The starting design is a nanobody modelled against a RidA family protein from Bradyrhizobium. All structures and binding outcomes here are computed, not measured.

Target: MSTTHESRPRFSPARRVPLGPSGDLLFLSGSLCVDEDARDNIELQTRRIFERIARVLGKHGALLSDIVKTTAFLTDLTDYDGFNRARVEIFIDAKEPPASTAIGAGSLLGVGTRVEIEAVAFVPSR

Starting binder: EVQLLESGGGEVQPGGSLRLSCAASGFTFEDSVMSWYRQAPGKQREWVSTISLGGGPKYAESVKGRFTISRDNAKNTLYLQMSSLRAEDTAVYYCAKAKTNSAYYRQDRLSWGQGTLVTVKP

Numbering runs sequentially along each chain. The binder's CDR2 loop lies against target Gly58, Gly61 and Leu63, while CDR3 reaches from the helix bearing target Phe50 and Glu51 to acidic Glu89 and Asp93. In CDR1, Asp31 pairs with target Arg55. Each mutant changes the reference, meaning the best binder so far, and is compared with it.

## Mutant 1

Problem: What does leucine in place of Ser102 do in CDR3?

Solution: Predicted binding is weaker. Serine rests against target Phe50 and makes a backbone hydrogen bond to Glu51. Leucine offers more hydrophobic surface, but no reliable pose emerges to explain the loss.

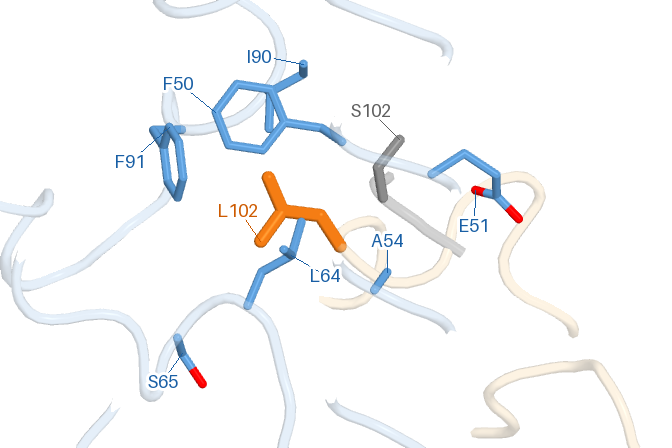
Leucine (orange) in place of Ser102 (gray), overlaid on the reference pose beside target Phe50 and Glu51 (blue). Throughout, dashed lines are the polar contacts of just the one model drawn; the discussion ignores those that don't recur across predictions.

## Mutant 2

Problem: What about asparagine in place of Ser102?

Solution: Predicted binding is reduced. Staying polar is apparently not enough to preserve serine's fit beside target Phe50 and Glu51, and the binder's placement becomes uncertain.

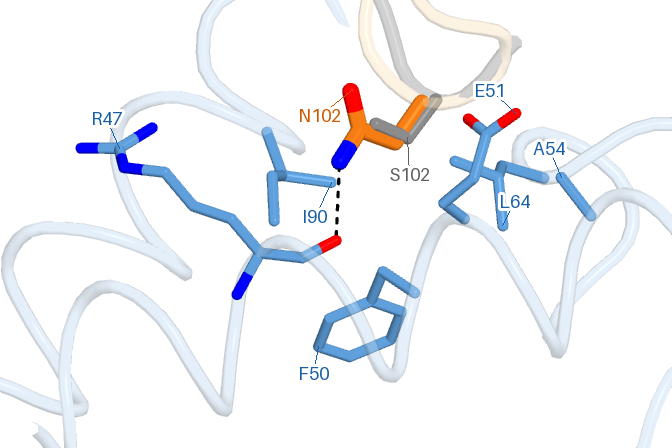
Asparagine in place of Ser102, near target Phe50 and Glu51.

## Mutant 3

Problem: How do glycine in place of Ser52, leucine in place of Tyr104 and arginine in place of Tyr105 fare together?

Solution: They weaken predicted binding. In the reference, Ser52 touches target Gly61 and Leu63, and the tyrosines hydrogen-bond to target Ser65 and Ile90. The mutant has no dependable pose, and no single change can be blamed.

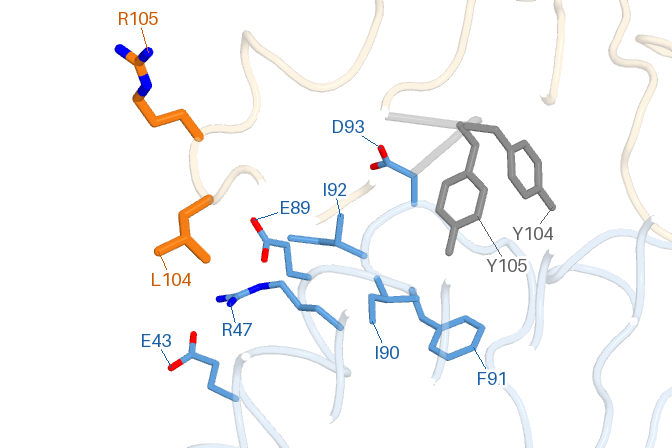
Leucine and arginine in place of Tyr104 and Tyr105, overlaid on the reference pose near target Ile90 and Asp93.

## Mutant 4

Problem: What follows from lysine in place of Thr100 in CDR3?

Solution: Predicted binding is weaker. Threonine only grazes target Glu51. Lysine could in principle pair with that acid, but the complex becomes uncertain, for reasons the contacts do not reveal.

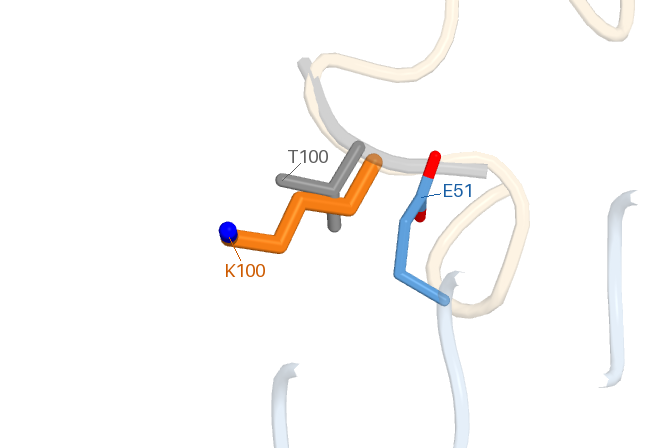
Lysine in place of Thr100, overlaid on the reference pose beside target Glu51.

## Mutant 5

Problem: How does lysine in place of Leu53 fare in CDR2?

Solution: It reduces predicted binding, leaving no convincing pose. Leucine covers target Gly58, where the helix surface may suit a nonpolar neighbour better than a charged one.

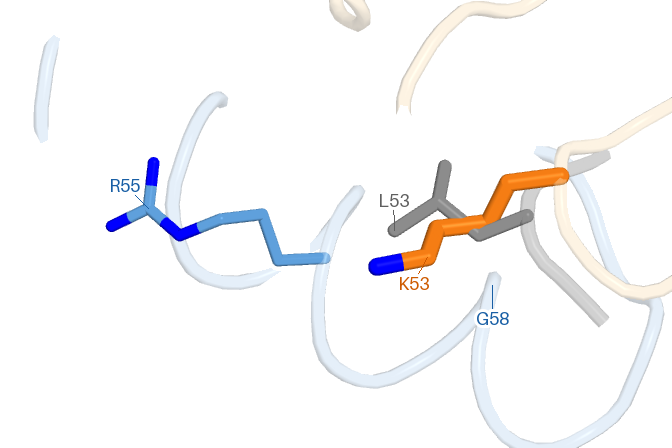
Lysine in place of Leu53, near target Arg55 and Gly58.

## Mutant 6

Problem: What does histidine in place of Gly56 do in CDR2?

Solution: The mutant is predicted to bind more weakly. Glycine just brushes target Gly61. A ring may crowd this spot or distort the loop, though the model is too uncertain to tell.

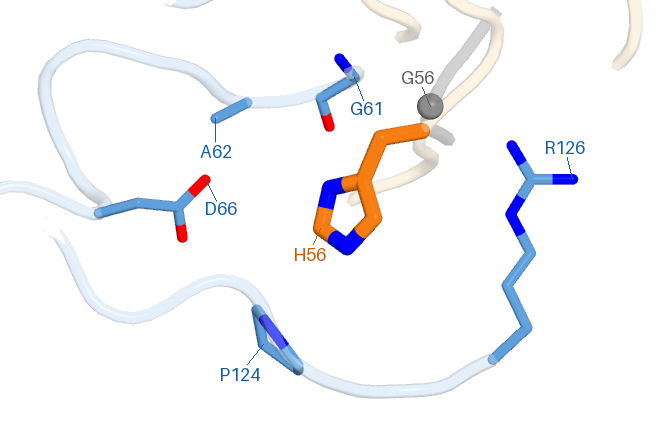
Histidine in place of Gly56, near target Gly61 and Pro124.

## Mutant 7

Problem: What happens with leucine in place of Asn101, leucine in place of Tyr104 and arginine in place of Tyr105?

Solution: Predicted binding is reduced. The original CDR3 residues hydrogen-bond to target Glu51, Ser65 and Ile90, while their replacements cannot be placed reliably. Sharing both tyrosine changes with mutant 3 makes that pair suspect.

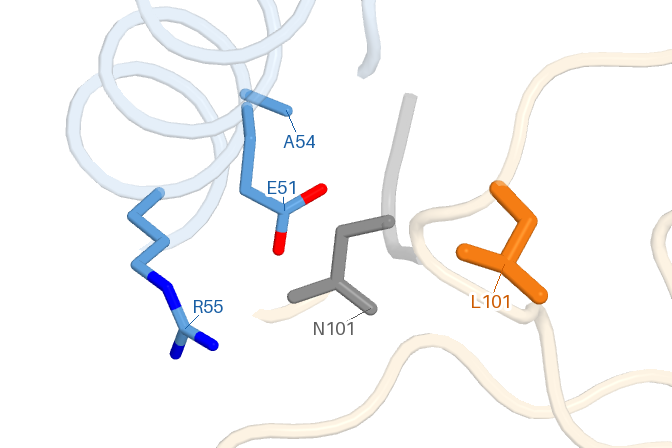
Leucine in place of Asn101, overlaid on the reference pose near target Glu51, Ala54 and Arg55.

## Mutant 8

Problem: How does phenylalanine in place of Tyr105 compare?

Solution: Predicted binding is weaker, and the pose is in doubt. Phenylalanine keeps the ring but lacks the hydroxyl, suggesting that tyrosine's hydrogen bond to the backbone of target Ile90 matters in this reference.

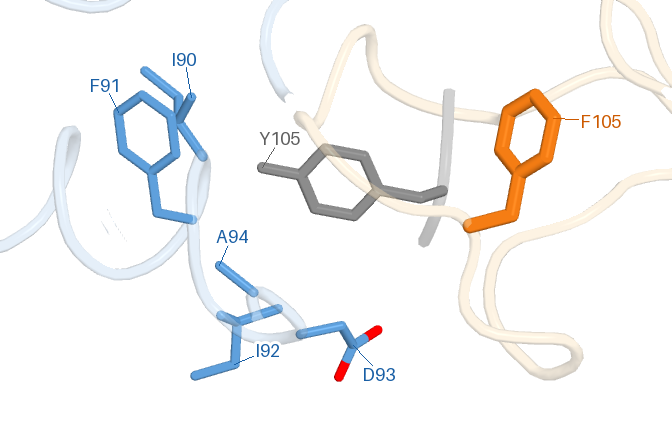
Phenylalanine in place of Tyr105, near target Ile90 and Asp93.

## Mutant 9

Problem: What does leucine in place of Asn101 do alone?

Solution: Predicted binding is stronger, and this mutant becomes the reference. Leucine keeps the backbone hydrogen bond to target Glu51 and extends its packing to Ala54 and Arg55, probably burying more of the helix. Elsewhere, binder Ser52, Ser102 and Tyr105 gain hydrogen bonds, while Arg106 loses contacts, including its salt bridge to target Asp93.

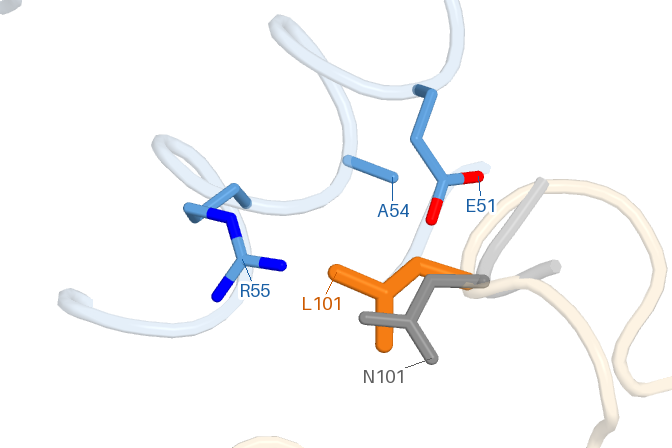
Leucine in place of Asn101, beside target Glu51, Ala54 and Arg55.

## Mutant 10

Problem: What comes of histidine in place of Ala103 in CDR3?

Solution: Predicted binding is essentially unchanged, so the reference stays. Alanine has no lasting contact, and histidine merely skims target Arg47, Glu89 and Ile90, apparently too lightly to matter.

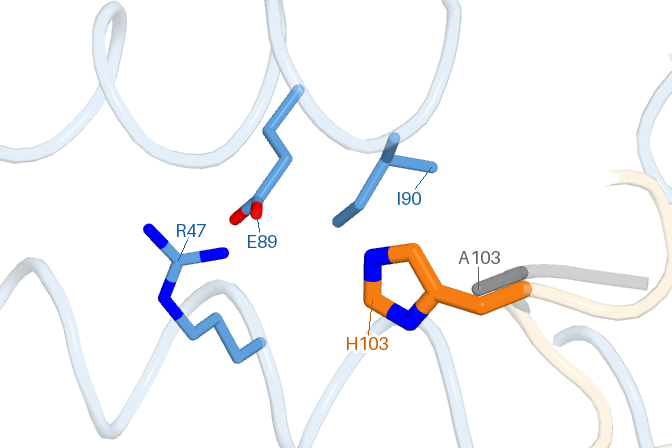
Histidine in place of Ala103, near target Arg47, Glu89 and Ile90.

## Mutant 11

Problem: How does arginine in place of Gly56 fare?

Solution: Predicted binding is much weaker. Glycine's light touch on target Gly61 gives way to an unreliable pose. As with histidine, bulk or lost backbone freedom could be responsible.

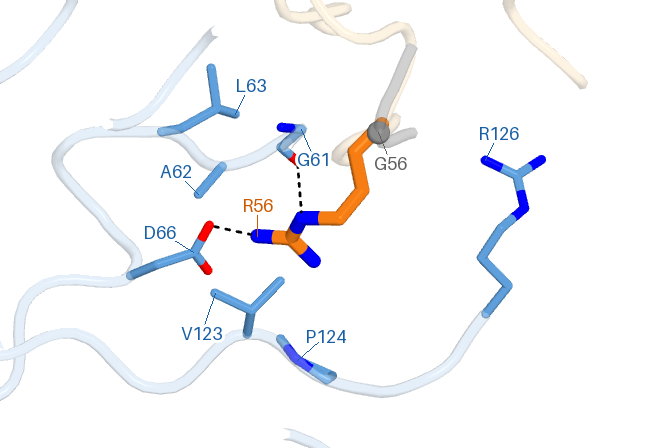
Arginine in place of Gly56, near target Gly61 and Asp66.

## Mutant 12

Problem: What results from aspartate in place of Glu30, leucine in place of Ser102 and histidine in place of Ala103?

Solution: Predicted binding is improved, and all three changes carry forward. Leu102 trades serine's hydrogen bonds for broader packing against target Arg47, Phe50, Glu51 and Ile90. His103 leans on target Glu89, while position 30 in CDR1 still makes no stable contact. Binder Tyr104 gains a hydrogen bond to target Leu64, though binder Leu101 and Tyr105 lose theirs to target Glu51 and Glu89.

No change can take sole credit. Leu102 weakened predicted binding in the starting design, so its value seems to depend on its neighbours.

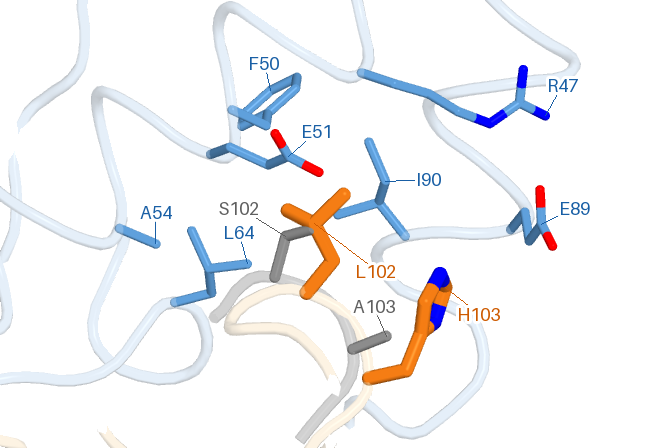
Leucine and histidine in place of Ser102 and Ala103, near target Phe50, Glu89 and Ile90.

## Mutant 13

Problem: What does asparagine in place of Leu102 do?

Solution: Predicted binding is reduced. Asparagine still touches target Phe50, Glu51 and Ile90, and adds hydrogen bonds to the backbones of Arg47 and Glu51. These probably fail to repay the cost of burying an amide beside hydrophobic residues.

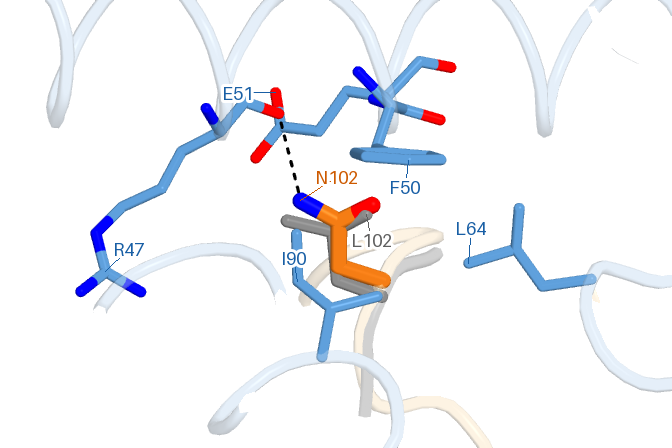
Asparagine in place of Leu102, among target Arg47, Phe50, Glu51 and Ile90.

## Mutant 14

Problem: How does glutamine in place of Gly54 fare in CDR2?

Solution: It strengthens predicted binding and joins the reference. The main-chain hydrogen bond to target Gly58 survives, and the new side chain lies against target Lys59, plausibly widening the interface. Binder Ser52 also gains a hydrogen bond to target Ala62, while binder Tyr105 stops resting on target Asp93.

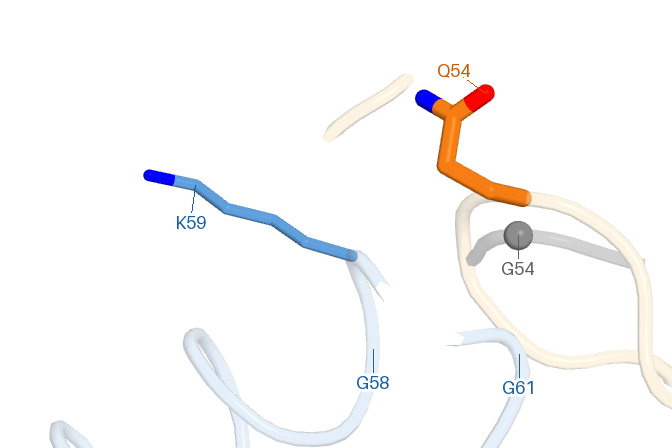
Glutamine in place of Gly54, beside target Gly58 and Lys59.

## Mutant 15

Problem: What does arginine in place of Gly56 do in this reference?

Solution: Predicted binding is again greatly reduced, with no trustworthy pose. Glycine's slight contact with target Gly61 seems to understate the need for a small, flexible residue here.

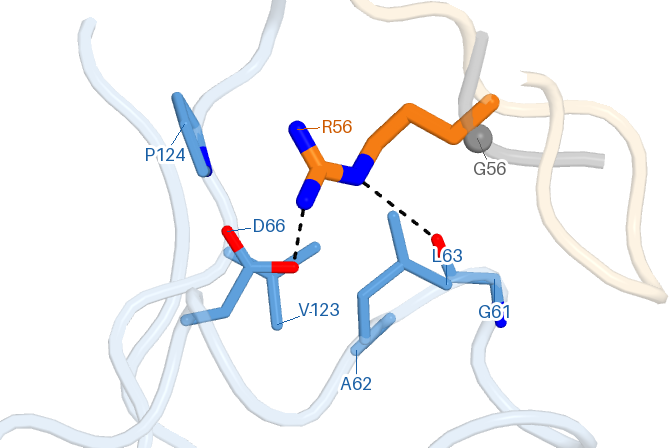
Arginine in place of Gly56, near target Gly61, Asp66 and Pro124.

## Mutant 16

Problem: What follows from glutamine in place of Ser52 in CDR2?

Solution: Predicted binding is far weaker. Serine nestles against target Gly61 and Leu63 and hydrogen-bonds to the backbone of Ala62. Glutamine is probably too long for that space, although its placement is unresolved.

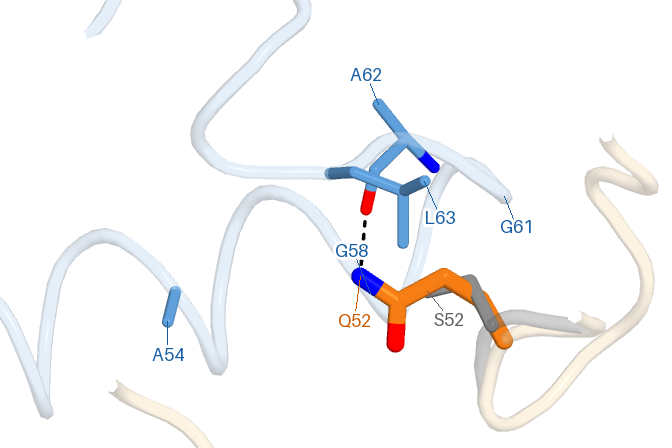
Glutamine in place of Ser52, near target Gly61, Ala62 and Leu63.

## What the target wants

Mutant 14 is the best overall, with much stronger predicted binding than the start. It carries Asp30, Gln54, Leu101, Leu102 and His103.

Final binder: EVQLLESGGGEVQPGGSLRLSCAASGFTFDDSVMSWYRQAPGKQREWVSTISLQGGPKYAESVKGRFTISRDNAKNTLYLQMSSLRAEDTAVYYCAKAKTLLHYYRQDRLSWGQGTLVTVKP

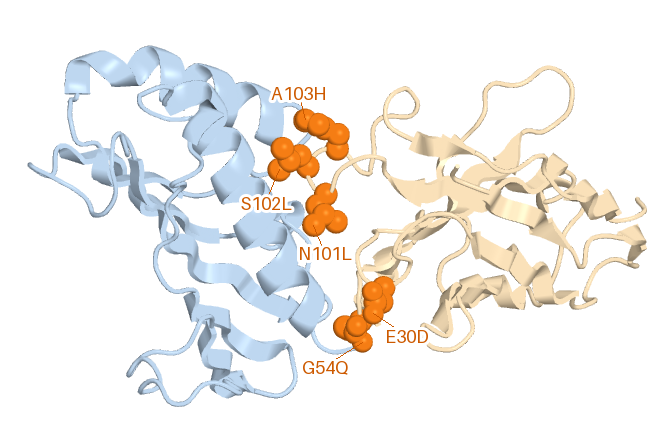
The final complex, with the target pale blue, the binder pale orange and side chains that differ from the start as orange spheres.

The predictions favor hydrophobic cover for the target's helices: binder Leu101 against target Ala54 and Arg55 and, with Leu101 and His103 alongside, binder Leu102 against target Phe50 and Ile90. Around target Leu63, the favored design keeps binder Val33, a small Ser52, and Tyr104, which hydrogen-bonds to target Leu64 and Ser65. Nonpolar Leu53 and the longer, polar Gln54 of the binder cover target Gly58 and Lys59.

Complementary charges complete the modelled interface: binder Asp31 with target Arg55, binder Lys58 with target Asp66, and binder Arg106 and Arg109 with the target's Glu89 and Asp93 patch.

In the binder, the predictions disfavor bulky residues at 52 and 56, lysine at 53 or 100, asparagine at 102, phenylalanine at 105, and exchanging Tyr104 and Tyr105 together for leucine and arginine.